Biochemist: The target is the bacterial molybdopterin synthase sulfur carrier subunit: MKQIKMLYFAKLKEETGVDSETVSTSAHTAANLYDELRDRYLFSLDSSVTQVAINEEFATMNTELTDGDQVVFIPPVAGG

The starting nanobody, numbered sequentially, is: EVQLVESGGGLVQAGGSLRLSCVASGISIKRSIIAWYRQPPGNERDWVATIISRSANYADSVKGRFTVSRDNAKNTLYLQMNSLEPEDTATYYCWDFRQDIWGQGTLVTVSS

Folding the sequences together gives this model.
Amino acid sequence: MKQIKMLYFAKLKEETGVDSETVSTSAHTAANLYDELRDRYLFSLDSSVTQVAINEEFATMNTELTDGDQVVFIPPVAGG
Amino acid sequence: EVQLVESGGGLVQAGGSLRLSCVASGISIKRSIIAWYRQPPGNERDWVATIISRSANYADSVKGRFTVSRDNAKNTLYLQMNSLEPEDTATYYCWDFRQDIWGQGTLVTVSS
Repeated sequence: MKQIKMLYFAKLKEETGVDSETVSTSAHTAANLYDELRDRYLFSLDSSVTQVAINEEFATMNTELTDGDQVVFIPPVAGG
Repeated sequence: EVQLVESGGGLVQAGGSLRLSCVASGISIKRSIIAWYRQPPGNERDWVATIISRSANYADSVKGRFTVSRDNAKNTLYLQMNSLEPEDTATYYCWDFRQDIWGQGTLVTVSS
């Protein structure tokens, strides 16, 4: 189990109802973690349209998570 | 209060270059996640680029032609646009992800 510091903004903050949380997870990649949280909070957008930042740098959804990582998911702004 | 103000738009011929500015107030650009979006006439807003810390991502349509940078002393984000094409014609907006706010936009017109 890894401890991941989640920060939530924009649509994801609305959907989770919190600014941040520490998540205990066995997810291997950022995409796996996103899908776990999507199932938990019923995020409207899937991982294929969402970008991720790990420790204040852009990563890919295939990036492997490390214990203590800070993760921010950056969904697209709808339509405009 | 948090505010973003874009500038630097104008008319440019295809193949030309233009640099847009996004000046922030009420937040520090250094610690922000800021994106450029563009809205072509009669179309929806499209993602262009996002910067966090020293890392940036770009839409495939602009990779190699557009570069995002910032000047922390001026609290300003830049979008350097090179090899412009008529398809790049749009109103360009900067957007702060953490505050969920937009600037007013600056119009870029690329003529053939």

All structures and binding effects here are predictions, not experimental findings.

Predicted gain, loss or no change from the binder changes I51E and N57E?

Structural biologist: Loss, with no reliable pose. In the starting design's CDR2, N57 hydrogen-bonds to target Q51 and lies against target F58, which I51 only grazes. Two new charges may suit that aromatic surface poorly.

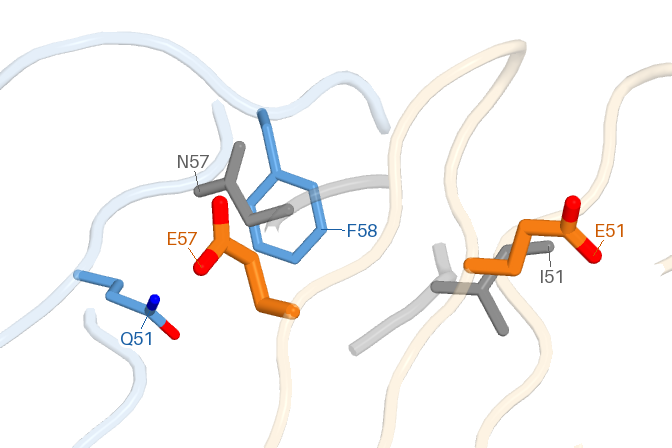
Binder changes I51E and N57E near target Q51 and F58, with old side chains gray, new ones orange and target residues blue. These views use one predicted model apiece and draw its polar contacts as dashes; the text goes by what most predictions agree on, which may be fewer bonds.

Biochemist: Tell me whether F97I with R98N, in CDR3, leaves predicted binding better or worse.

Structural biologist: Better, so this becomes the parent. F97 touches target F9, A10, V72, I74 and P75, whereas I97 keeps only F9. N98 meets F9 as R98 does, and binder I33 now reaches it too. The contacts don't readily explain the gain, and neither change can claim it alone.

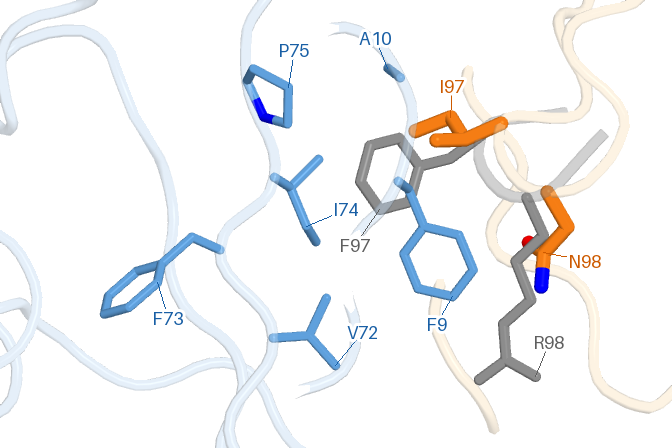
F97I and R98N beside target F9, A10, V72, I74 and P75.

Biochemist: Is the modelled binder worse after T50P, S53Q and W95A?

Structural biologist: Yes, far worse, and its placement is uncertain. In the parent, T50 rests on target F58, S53 brushes target E56, and W95 covers target A10 and V77. Proline could distort the strand and alanine removes bulk, but their effects can't be separated.

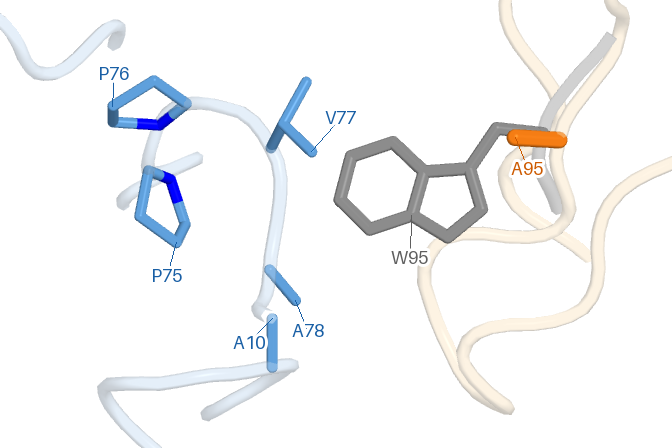
W95A laid onto the parent's pose, near target A10, P76 and V77.

Biochemist: What is the prediction for A56F with N98Y: gain, loss or no change?

Structural biologist: Loss. Binder position 56 still only skims target F58, and Y98 meets target F9 as N98 does. The rings find no new partners, though that doesn't explain the decline.

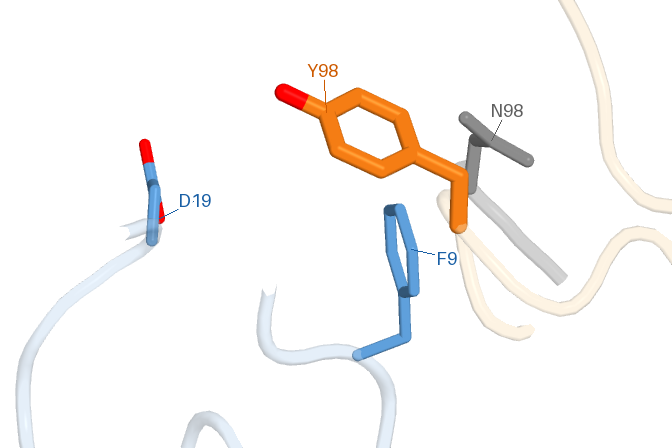
N98Y near target F9 and D19.

Biochemist: Does D100E leave predicted binding better or worse?

Structural biologist: Neither; it looks about equal, and the parent stays. D100 has no steady contact. The longer glutamate reaches target A10 but sits near the like charge of target E14, which may offset any benefit.

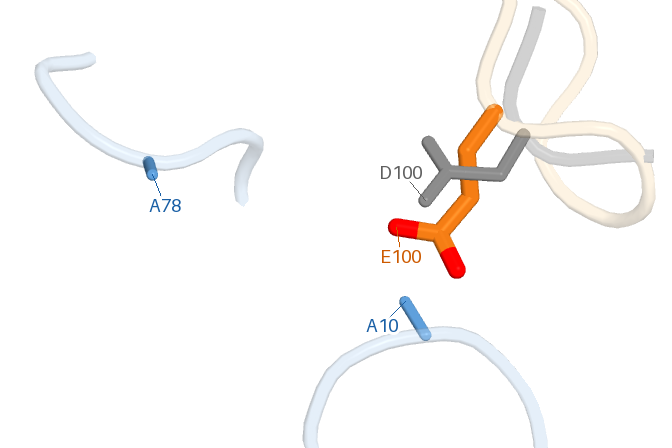
D100E near target A10 and A78.

Biochemist: Is binding expected to be worse after T50F, I51L and N57M?

Structural biologist: Yes, much worse, with no dependable pose. All three positions border target F58. Phenylalanine may crowd it, and methionine can't reproduce N57's hydrogen bond to target Q51.

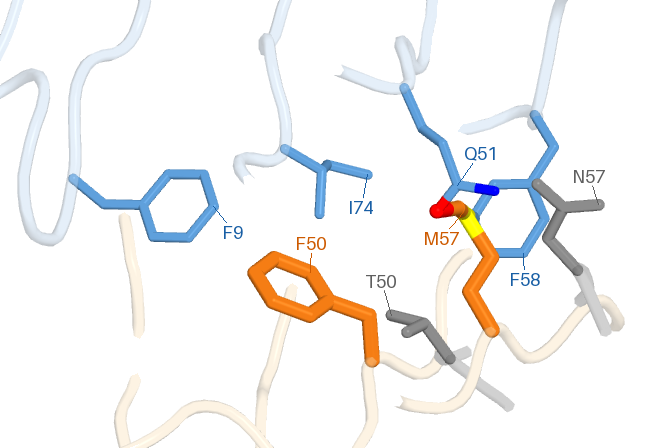
T50F and N57M among target F9, Q51, F58 and I74.

Biochemist: Predicted gain, loss or no change from S55R?

Structural biologist: A large loss, and no clear pose emerges. Binder S55 lies against target E57 and hydrogen-bonds to the backbone of target F58. Arginine might seem a match for the nearby glutamates, but that close approach probably needs a small side chain.

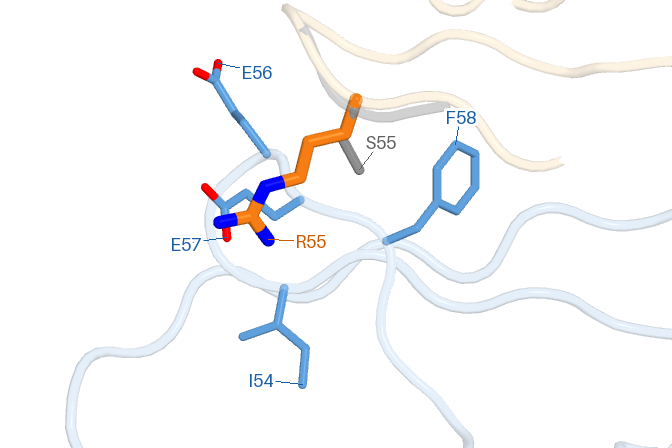
S55R laid onto the parent's pose, near target E56, E57 and F58.

Biochemist: Tell me whether I97H is modelled as better or worse.

Structural biologist: Worse. I97 sits against target F9, while histidine meets target I74 instead. A polar ring may suit this greasy patch less well.

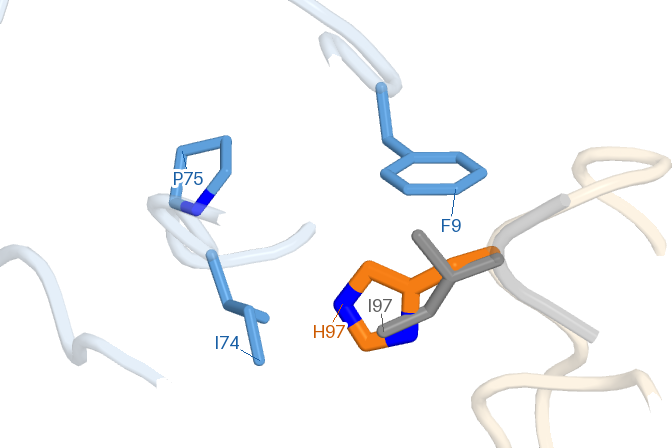
I97H near target F9, I74 and P75.

Biochemist: Is the predicted binder worse after S55K and A56M?

Structural biologist: Yes, far worse, without a trustworthy pose. Lysine, like arginine, replaces the serine that bonds to target F58's backbone. That could suffice, although methionine's share, at a position that hardly meets F58, is unknown.

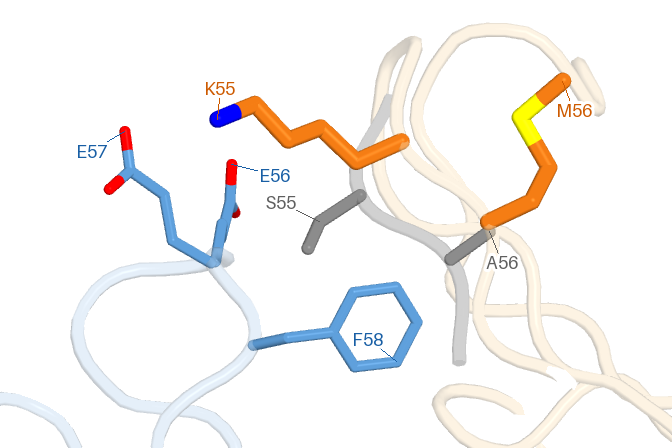
S55K and A56M beside target E56, E57 and F58.

Biochemist: And S55R, N57I and W95Y: computed gain, loss or no change?

Structural biologist: A large loss, again with the pose unresolved. The variant replaces both CDR2 side chains that hydrogen-bond to the target and shrinks the ring over target A10 and V77. S55R is costly alone, so we learn little about the others.

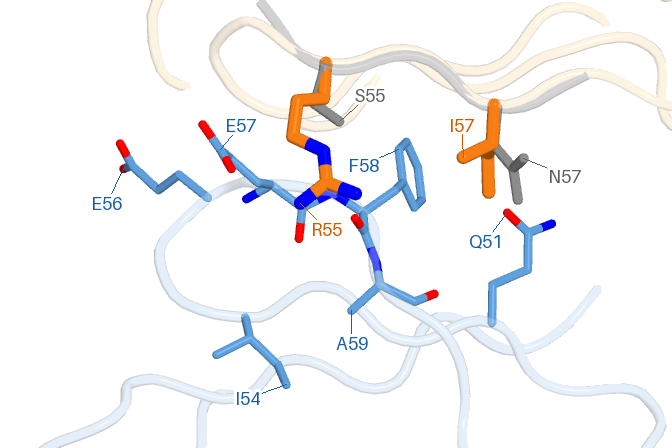
S55R and N57I laid onto the parent's pose, near target Q51, E56, E57 and F58.

Biochemist: Does I52N leave modelled binding better or worse?

Structural biologist: Far worse, with no convincing placement. Binder I52 nestles against target A53, E56 and F58. Asparagine is smaller and polar, so it probably fills that largely nonpolar space badly.

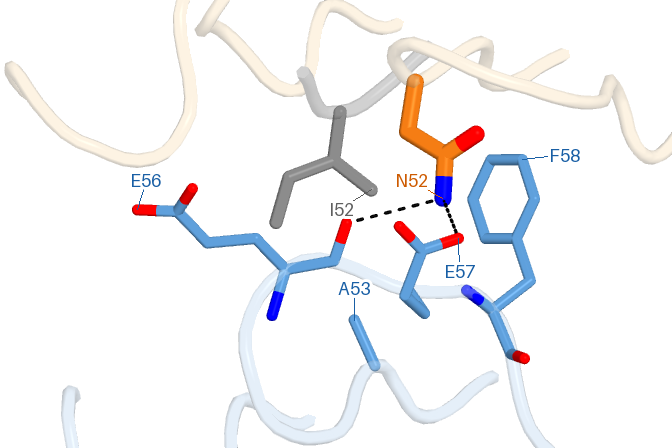
I52N near target A53, E56 and F58.

Biochemist: Is binding predicted to be worse after A56I?

Structural biologist: No, it is better, and this variant is the new parent. Isoleucine only grazes target F58, as alanine does, so the contacts offer no explanation. Its branched side chain might steady CDR2.

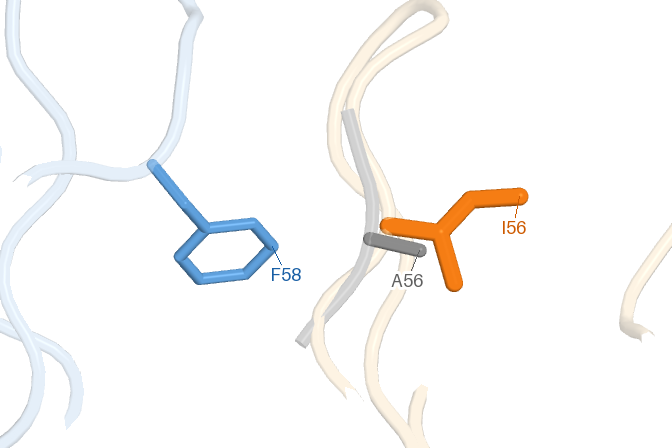
A56I beside target F58.

Biochemist: Predicted gain, loss or no change from S55N?

Structural biologist: A large loss. Asparagine touches target E57 and F58, but its hydrogen bond goes to the backbone of target E56 rather than F58, and binder I52 loses target A53. Even modest extra bulk seems to disturb the loop's fit.

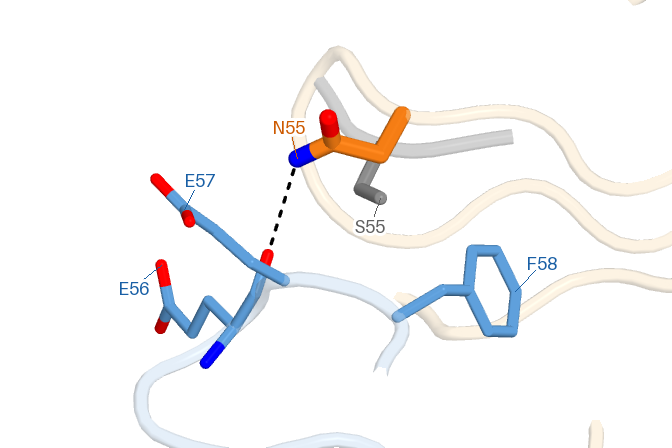
S55N near target E56, E57 and F58.

Biochemist: Tell me how I52F with I97D fares in the prediction, better or worse.

Structural biologist: Far worse. F52 keeps isoleucine's partners and adds target V72, while binder I33 gains target I74 and binder S53 hydrogen-bonds to target E56. But D97 only brushes target F9 and A10. A charge beside that nonpolar patch may be costly, or the new ring may fit poorly.

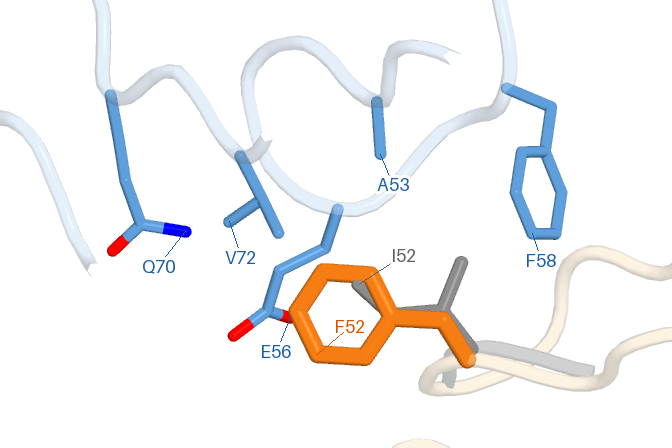
I52F near target A53, E56, F58 and V72.

Biochemist: Is the modelled binder worse after I52L and D100F?

Structural biologist: Yes, much worse. L52 keeps the same partners, and F100 removes the charge near target E14 but finds no steady contact. Binder W95 loses target A10, and binder N98 trades target F9 for a hydrogen bond to A10's backbone. Binder S53 and S55 gain contacts with target E56 and F58, respectively. The cause is unclear, though isoleucine's shape may matter.

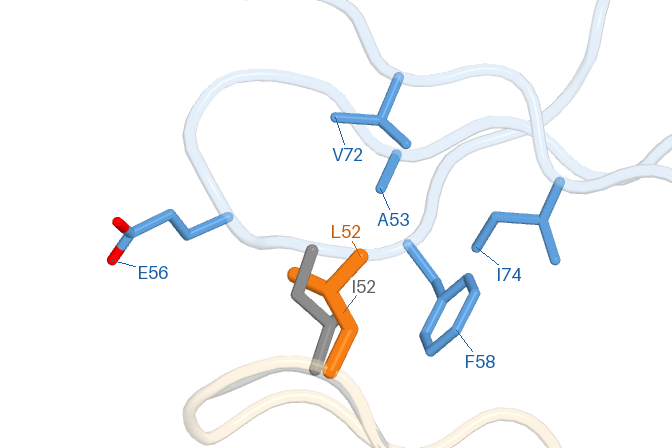
I52L near target A53, E56, F58 and V72.

Biochemist: Expected gain, loss or no change from S32D, W95V and D100E?

Structural biologist: Gain, making this the parent. Position 32 in CDR1 has no steady contact either way. V95 gives up target A10 and only skims target V77, while E100 reaches A10. Binder I97 moves from target F9 to V77, and binder Y37 stops resting against V77. Binder I33 gains target I74, and binder W102 gains target G79. Removing the tryptophan may allow this repacking, but only D100E appears alone, and there it makes little difference.

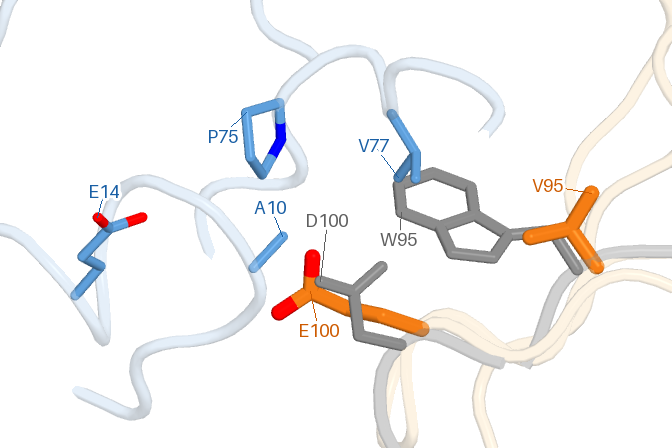
W95V and D100E near target A10, E14 and V77.

Biochemist: Does N57L leave predicted binding better or worse?

Structural biologist: Worse. Leucine still touches target Q51 and F58 but cannot hydrogen-bond to Q51. Since this change stands alone, it suggests that the bond matters.

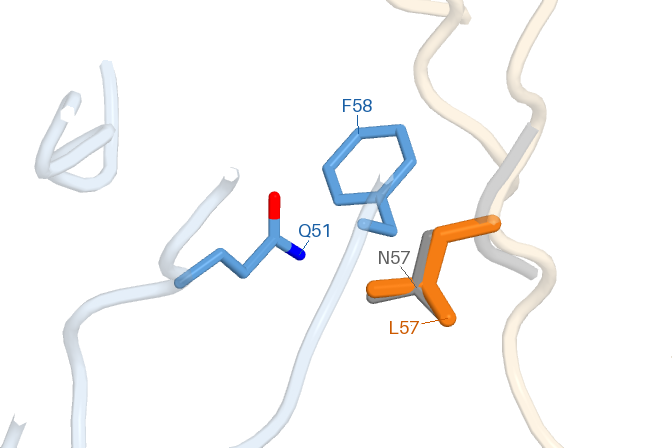
N57L beside target Q51 and F58.

Biochemist: Is binding expected to be worse after I33L and N57V?

Structural biologist: Yes, far worse. L33 keeps target F9 and I74, and binder V95 settles against target V77. But valine at binder position 57 retains only target F58, losing Q51 altogether. That plausibly contributes, though I33L may too.

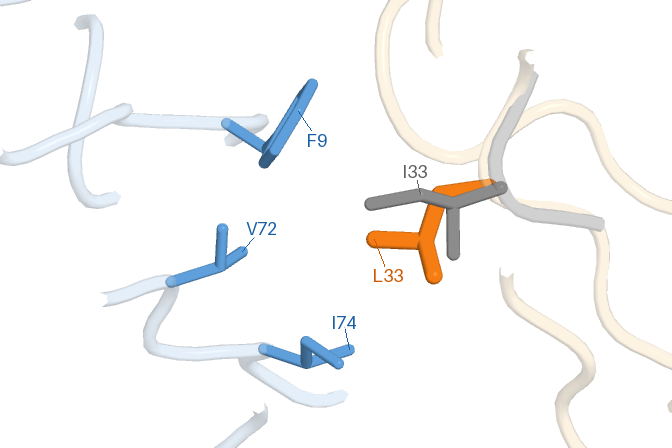
I33L near target F9, V72 and I74.

Biochemist: Which design comes out best overall?

Structural biologist: The one carrying S32D, A56I, W95V, F97I, R98N and D100E. It has a confidently modelled interface and is predicted to bind far better than the start: EVQLVESGGGLVQAGGSLRLSCVASGISIKRDIIAWYRQPPGNERDWVATIISRSINYADSVKGRFTVSRDNAKNTLYLQMNSLEPEDTATYYCVDINQEIWGQGTLVTVSS

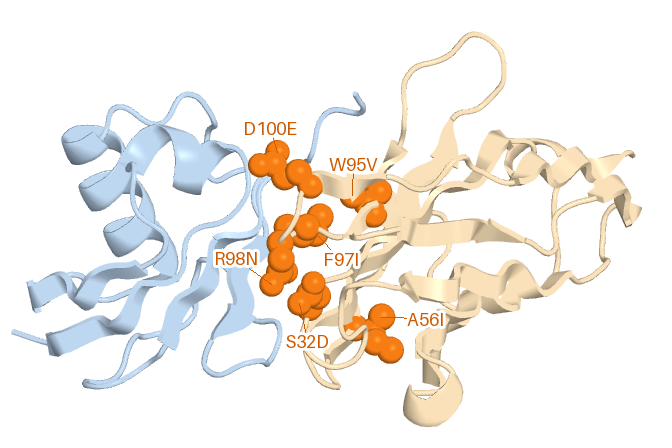
The final complex, with the target pale blue, the binder pale orange and side chains that differ from the start as orange spheres.

Biochemist: What does this target want from a binder?

Structural biologist: The predictions favor a closely fitted CDR2 around target F58: small S55 bonding to its backbone, N57 bonding to target Q51, and nonpolar I52 against target A53 and F58. Binder T50 also rests on F58, and I56 is preferred to alanine despite scant contact.

Elsewhere they favor mostly nonpolar cover, with binder I33 on target F9 and I74, and binder I97 on target V77. Binder N98 meets target F9 and E100 meets target A10, though neither is shown to help alone. From the framework, W47 touches target Q51, Y37 bonds to target V77's backbone, and W102 and R45 meet the target's tail around G79.

The predictions argue against enlarging S55, giving up N57's hydrogen bond, or putting polar side chains at binder positions 52 and 97. Large aromatics at binder positions 95 and 97 appear dispensable, and extra contacts alone don't ensure better predicted binding.